# Antibody Fv mutants against a Bacillus abortive phage infection protein

The target was an abortive phage infection protein from Bacillus: MDKELANTILDQLKNGEIKEYVVTKDVFYTFREVVVNREDFKHFIGNAQRGGQVIYTYSETPRS

Starting Fv, numbered sequentially along its heavy (HC) and light (LC) chains: VH: EVQLVESGAEVKKPGSSVKVSCKASGDTFSGYEFSWVRQAPGQGLEWMGGIITILDLANYAQKFQGRVTITADESTSTAYMELSSLRSEDTAVYYCARARNDDDRDRVFNFALDVWGQGTTVTVSS VL: QSALTQPASVSGSLGQSVTISCTGSSSDVGPNMDVSWYQQHPGKAPNLMIYDDKRASGVSNRFSGSKSGNTASLTISGLQAEDEADYYCSSLTVKGNIVFGGGTKLTVL

Co-folded model of the target and the binder:
Amino acid sequence: MDKELANTILDQLKNGEIKEYVVTKDVFYTFREVVVNREDFKHFIGNAQRGGQVIYTYSETPRS
Amino acid sequence: EVQLVESGAEVKKPGSSVKVSCKASGDTFSGYEFSWVRQAPGQGLEWMGGIITILDLANYAQKFQGRVTITADESTSTAYMELSSLRSEDTAVYYCARARNDDDRDRVFNFALDVWGQGTTVTVSS
Amino acid sequence: QSALTQPASVSGSLGQSVTISCTGSSSDVGPNMDVSWYQQHPGKAPNLMIYDDKRASGVSNRFSGSKSGNTASLTISGLQAEDEADYYCSSLTVKGNIVFGGGTKLTVL
């Protein structure tokens, strides 16, 4: 996982090409770093799962 | 209600290590991120690192990378912070703190620390 | 790191209002400056007062938070003697780590 691929995935979540994306724990911090630096950061929801996965989704309503 | 209870005060020699424990009461350990924050005498708060318990993933401030290890034991609802190669500048109160998590969808972007331990005084002297 | 800058001290009289600022360094603080505020009395652990623009549970409505650009503000109205404490802001670095401001000592006159 590099930052360019992470941004592509986040764009796909935003535009509805994919409904969710599963991030494994080995790439979690790389992915989170990319998310927190986006202008639409507060639209992304990360649901951490037991077993070391995070399910990312996009919400039209930003989280405050 | 939720409490974080830390281990007792420690007096250490330079070059040694200290391990501080943080036991969470109630049912609020799993699915939370726990942080370690220290405060030297007369100084401000300094974030050292944290752990997302459900992921078993720790992250560290660059200043402490290589000297700090943060772990969690879900069976005892206890987080640990170990700081090695102690120096006199490491004399501080060490707090554990829990990040907010408002529902079971677990949000990895919640960074406000809503519950704090009482603090553990670590004194490093020769 | 001085990623978040606060004044060292502020003062105000009983019943007045004060504002404490917290300014993020553009090189170290992420573009989405989501600021929390903590109150710390001497010898006590910090206590969360404000996260983003919301009050933590049990916090008086005399405390409010706001943000403009890379500067966040904590406003305390109707100052009371117990408001005398140290106040810290916190936010995210560009790496997604927590960072604290240097702290502000509030003196109530």

Nothing was assayed; all structures and effects on binding were a model's predictions.

## HC I54W + HC D56Q + LC K95D

This mutant was predicted to reduce affinity. HC I54 had lain against target A48, Q49 and R50, whereas tryptophan retained only A48. HC D56Q removed a marginal contact, and LC D95 brought negative charge near target E33. Lost packing and repulsion may both have contributed. The starting Fv remained the incumbent.

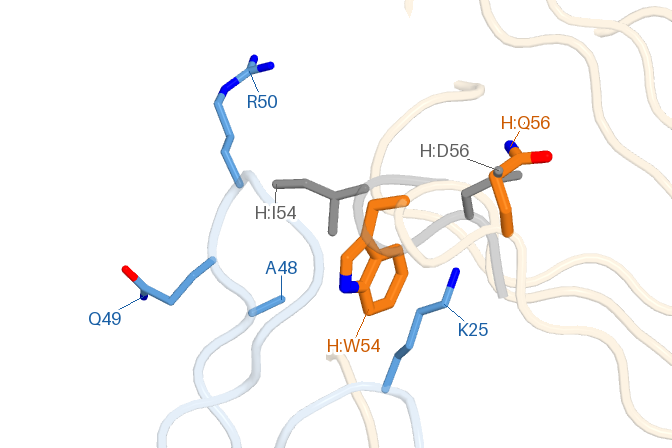
HC I54W + HC D56Q, with old side chains gray, new ones orange, and target K25, A48, Q49 and R50 blue. Only one of the repeated predictions is pictured each time, with dashes for its possible hydrogen bonds; the description keeps to bonds found in a majority of the models.

## HC S30Y + HC V108F

These changes seemed to do nothing to modelled binding. HC Y30 hydrogen-bonded to target R50, which serine had only grazed. HC F108 exchanged packing on target G46 for A48 and lost a backbone hydrogen bond to R32. Gains and losses perhaps cancelled, and neither mutation was kept.

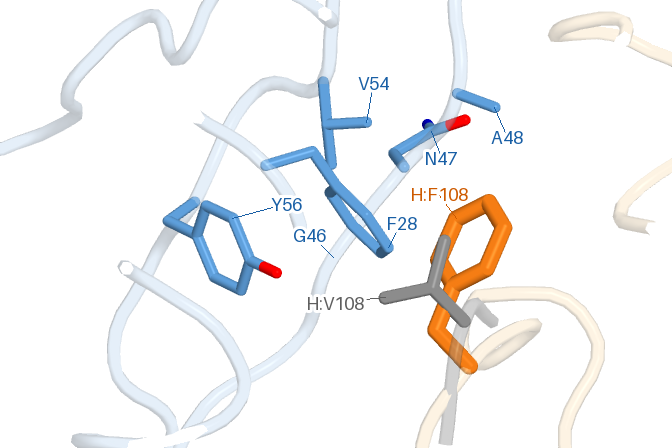
HC V108F with target F28, G46, A48 and V54.

## LC L92I

With LC L92I, the Fv was predicted to bind more tightly, and it became the incumbent. Isoleucine preserved leucine's contact with target F41 and added V36, although HC F109 lost its own contact there. Branching nearer the backbone probably fitted this hydrophobic patch better.

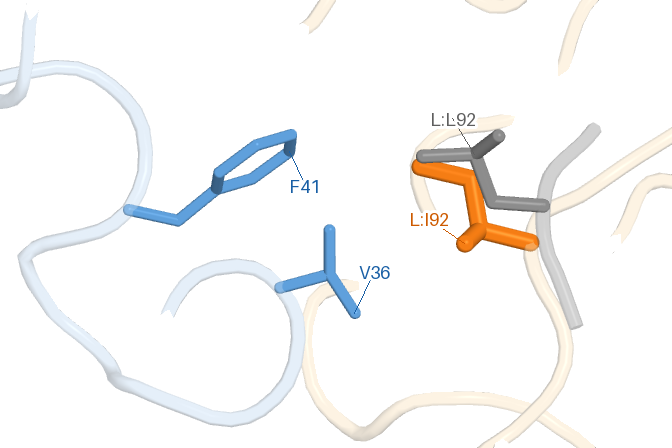
LC L92I beside target V36 and F41.

## HC D103N + HC F111W + LC N32R

The computed verdict was a probable wash. LC R32 traded asparagine's hydrogen bonds to the target backbone for a salt bridge with target E39. HC W111 lost phenylalanine's packing on target R32, V36 and F41, while HC position 103 stayed unengaged. The new ion pair may have offset the losses; the incumbent stood.

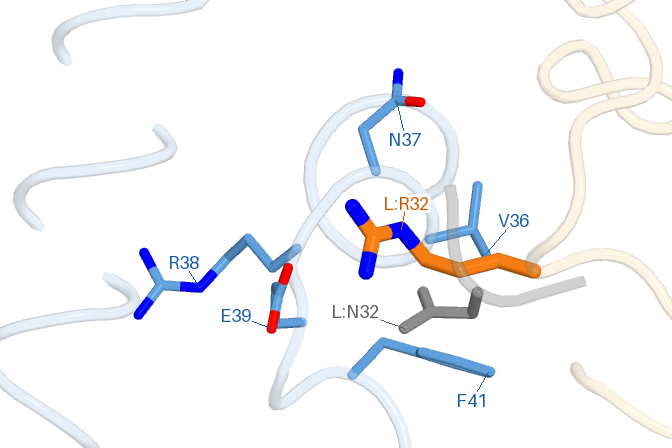
LC N32R with target V36, R38, E39 and F41.

## HC R107S + LC G30T

This pair was predicted to enhance affinity and was carried forward. Where arginine had merely brushed the target, HC S107 hydrogen-bonded to the backbone of target G46 and A48, suggesting that a smaller residue let the loop settle against the strand. LC T30 added packing on target V36 that glycine had lacked. Neither mutation was tested alone.

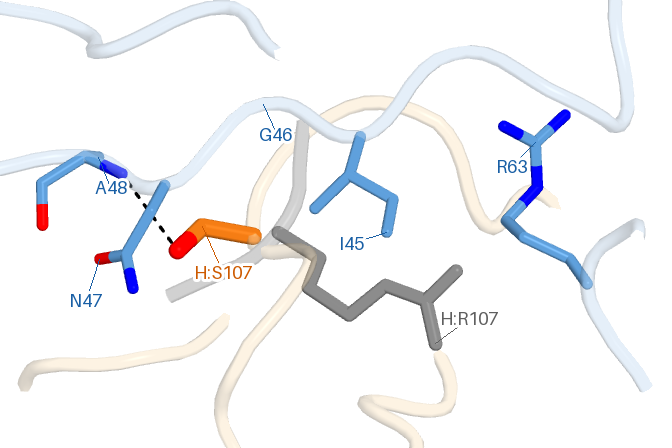
HC R107S along target I45, G46, N47 and A48.

## HC L55H + HC R105T + LC K95R

These changes seemed to hurt predicted binding and were dropped. HC H55 gained a hydrogen bond to target G52 but surrendered leucine's nonpolar contacts with A48 and V54. LC R95 lost lysine's salt bridge to target E33, and HC position 105 remained peripheral. Either loss could have mattered.

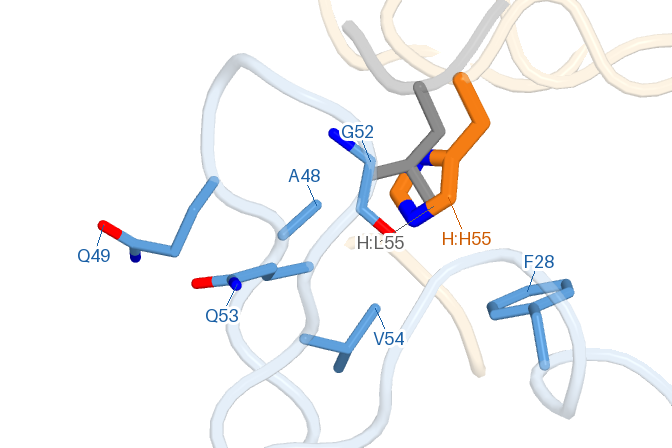
HC L55H among target F28, A48, G52 and V54.

## HC D106F + HC F109D + LC V94P

With these mutations, the modelled Fv bound more tightly and replaced the incumbent. HC F109 had covered a broad, partly aromatic surface; aspartate instead formed a salt bridge with target R32 and hydrogen bonds with Y56 and R63. HC F106 gave up a salt bridge to target R63 but bonded to N47 through its backbone, and LC P94 preserved valine's backbone bond to target N37. Relocating the loop's negative charge plausibly helped, although the three effects were not separated.

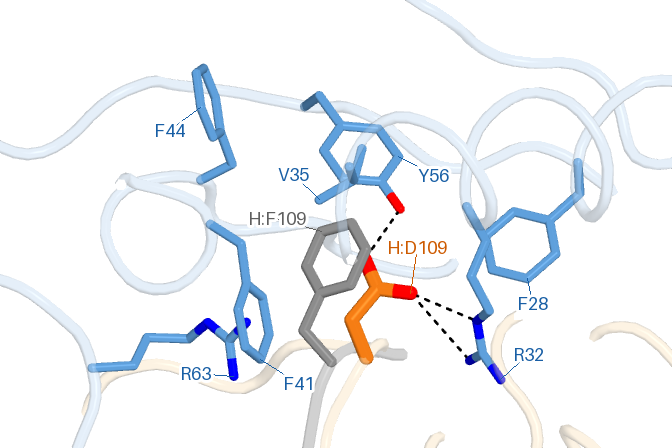
HC F109D with target R32, F41, F44, Y56 and R63.

## HC S107L + HC D109Q + HC F111D

The prediction was a probable impairment, so the incumbent stayed. HC L107 lost serine's hydrogen bond to target G46, HC Q109 lost the salt bridge to target R32, and HC D111 abandoned target R32 and V36. Much of the loop's grip had apparently gone.

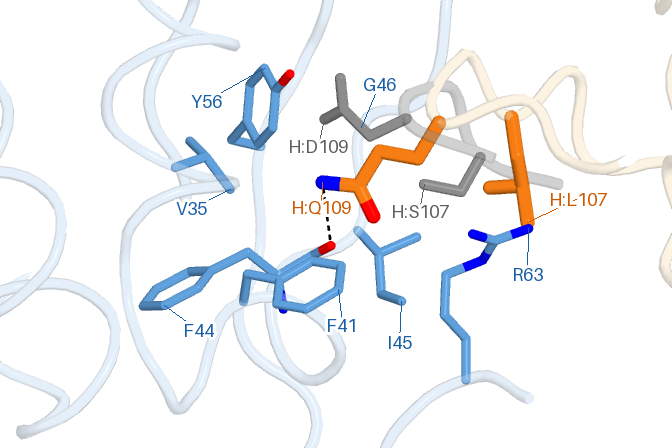
HC S107L + HC D109Q with target I45, G46, Y56 and R63.

## LC N32F

LC N32F was predicted to be affinity-neutral and was not retained. Asparagine had hydrogen-bonded to the backbone of target V36 and R38; phenylalanine rested against target N37, R38 and E39 instead. Added packing seemingly compensated for the missing bonds.

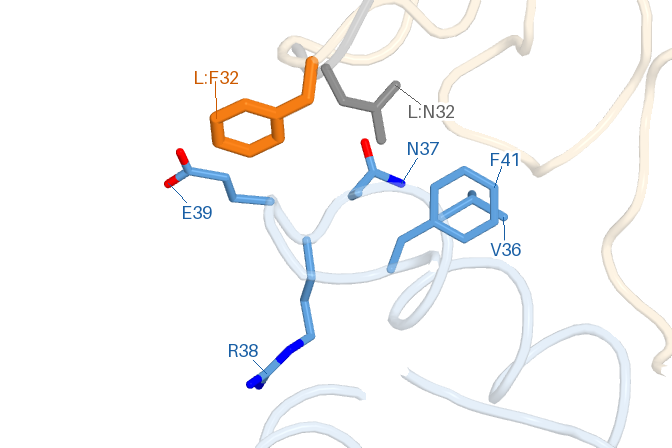
LC N32F beside target V36, N37, R38 and E39.

## HC D109T

The HC D109T change seemed to hurt computed binding and was discarded. Threonine still touched target R32, Y56 and R63, but lacked aspartate's salt bridge to R32 and hydrogen bond to Y56. This single mutation suggested that the carboxylate mattered beyond simply filling the site.

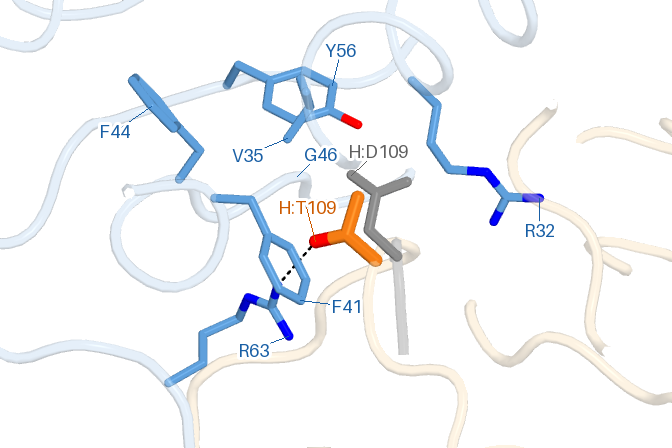
HC D109T with target R32, Y56 and R63.

## LC K95H

With LC K95H, the Fv was expected to bind about as tightly, leaving the incumbent in place. Histidine hydrogen-bonded to target E33, which lysine had only skimmed in the incumbent. Competition from water may have limited that bond's value.

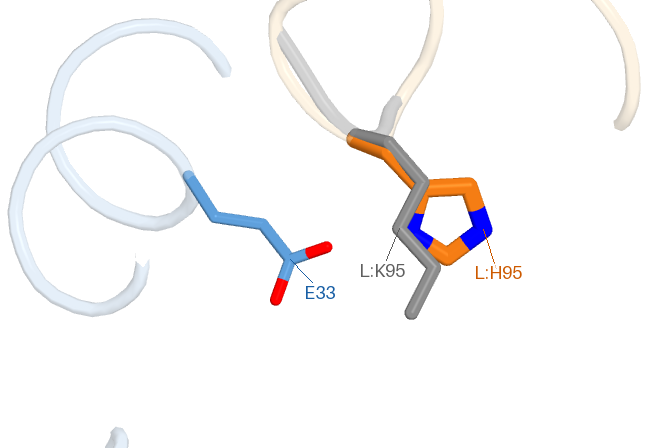
LC K95H near target E33.

## HC R105T + HC F106N + HC S107Q

This mutant was modelled as a probable wash and set aside. HC T105 shed arginine's hydrogen bonds to target S59, T61 and P62, and HC Q107 lost serine's bond to target G46. HC N106 bonded to target A48 instead of N47. The contacts did not readily explain why these losses cost so little.

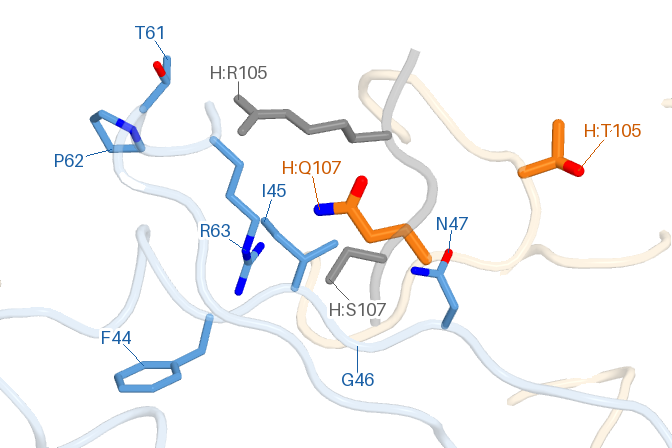
HC R105T + HC S107Q with target I45, G46, T61 and P62.

## HC R105L + HC D109E

The pair was predicted to reduce affinity and was rejected. HC L105 lost arginine's hydrogen bonds, while HC E109 packed on target R63 without engaging R32 or Y56. Since the previous mutant had tolerated losing HC R105, glutamate's extra length was the likelier cause, though it was not tested alone.

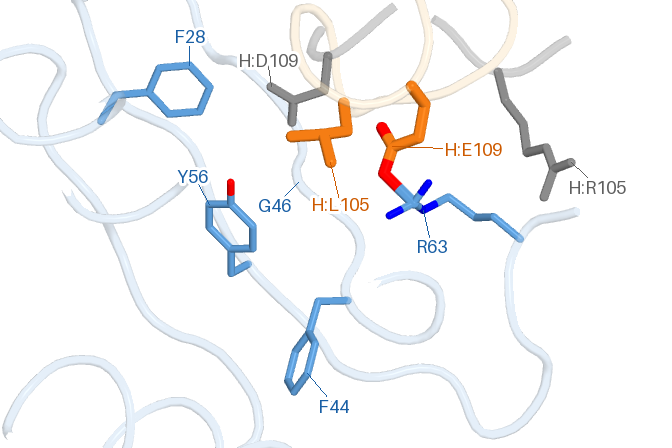
HC R105L + HC D109E with target G46, Y56 and R63, the old binder superimposed on the new pose.

## HC N59Y + HC F111L

These changes seemed to weaken modelled binding, and neither was kept. HC Y59 engaged target R32 in place of asparagine's partner, Y29. HC L111 scarcely reached target R32 and lost V36, both of which phenylalanine had contacted. Disturbance around that arginine may have been responsible.

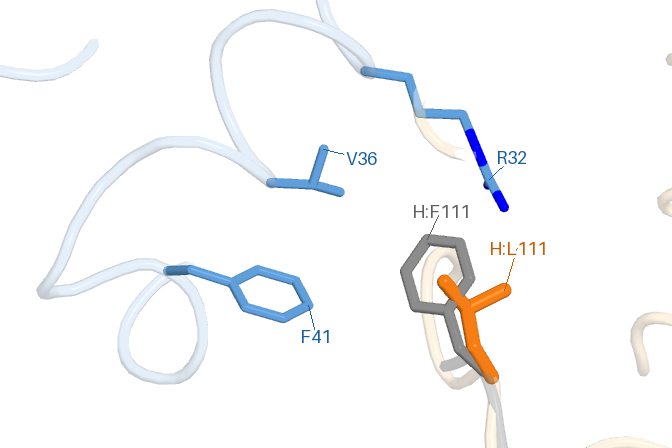
HC F111L with target R32, V36 and F41.

## HC I54L + HC N59D + HC F111L

With this combination, the Fv was predicted to bind less tightly, and the incumbent held. HC positions 54 and 59 kept their packing partners, but HC L111 again withdrew from target R32 and V36. As in the preceding mutant, HC D109 lost its backbone bond to target R63. The recurrence implicated HC F111L without isolating it.

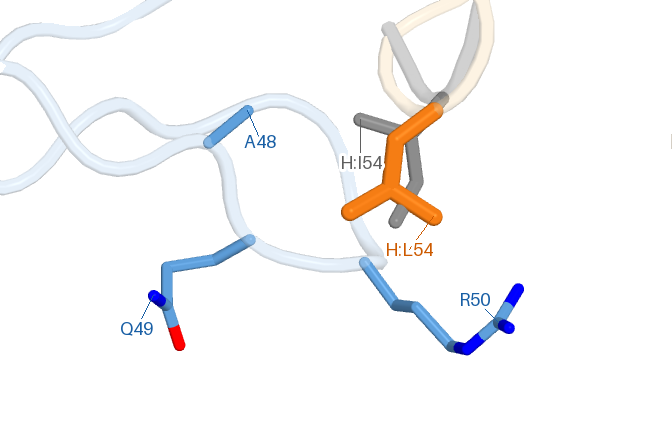
HC I54L beside target A48, Q49 and R50.

## HC L57I

For HC L57I, the prediction was a probable wash, and it was not adopted. Isoleucine kept leucine's contacts with target F28 and Y29 and added K25, while HC L55 lost its backbone bond to that lysine. Either aliphatic shape apparently suited this surface.

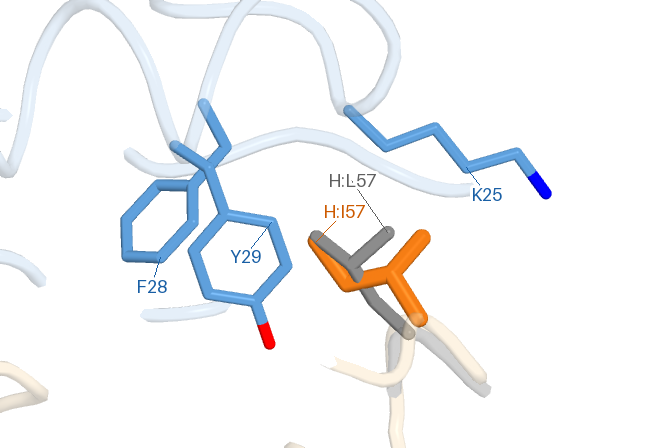
HC L57I with target K25, F28 and Y29.

## HC D109Y

HC D109Y was predicted to reduce affinity greatly. Tyrosine maintained hydrogen bonds to target Y56 and R63 and packed more widely, but forfeited the R32 salt bridge. Nearby HC S107 also lost its hold on target I45 and G46. Added bulk may have disturbed the loop, compounding the loss of charge.

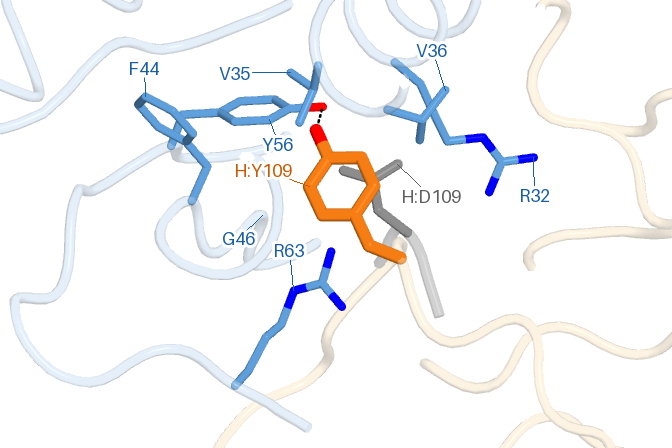
HC D109Y among target R32, V35, Y56 and R63.

## The final incumbent and the target's preferences

The best design carried HC D106F + HC R107S + HC F109D + LC G30T + LC L92I + LC V94P. It was predicted to bind far better than the starting Fv, with a confidently modelled interface.

Final sequence: VH: EVQLVESGAEVKKPGSSVKVSCKASGDTFSGYEFSWVRQAPGQGLEWMGGIITILDLANYAQKFQGRVTITADESTSTAYMELSSLRSEDTAVYYCARARNDDDRFSVDNFALDVWGQGTTVTVSS VL: QSALTQPASVSGSLGQSVTISCTGSSSDVTPNMDVSWYQQHPGKAPNLMIYDDKRASGVSNRFSGSKSGNTASLTISGLQAEDEADYYCSSITPKGNIVFGGGTKLTVL

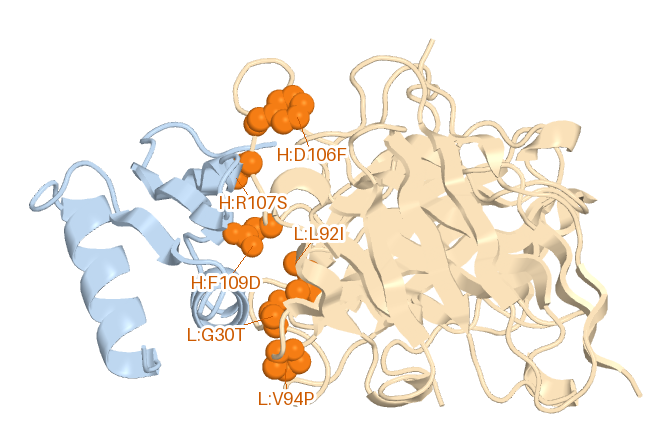
The whole final complex, with the target pale blue, the Fv pale orange and side chains differing from the start as orange spheres.

The predictions favored aspartate at HC 109, placed to meet target R32 and Y56, and isoleucine at LC 92 against target V36 and F41. Single mutations supported both choices. With less certainty, they favored a small polar residue at HC 107 beside target G46, an aromatic residue at HC 111, and aliphatic residues at HC 54, 55 and 57 around target F28, Y29 and A48. Salt bridges from HC E33, HC E74 and LC D34 complemented target R32, R50 and K42, respectively, while LC 32 tolerated varied chemistry.

The predictions disfavored neutral, longer or especially bulky replacements for HC D109. Combined mutants also cautioned against leucine or aspartate at HC 111, tryptophan at HC 54, histidine at HC 55, and negative charge facing target E33.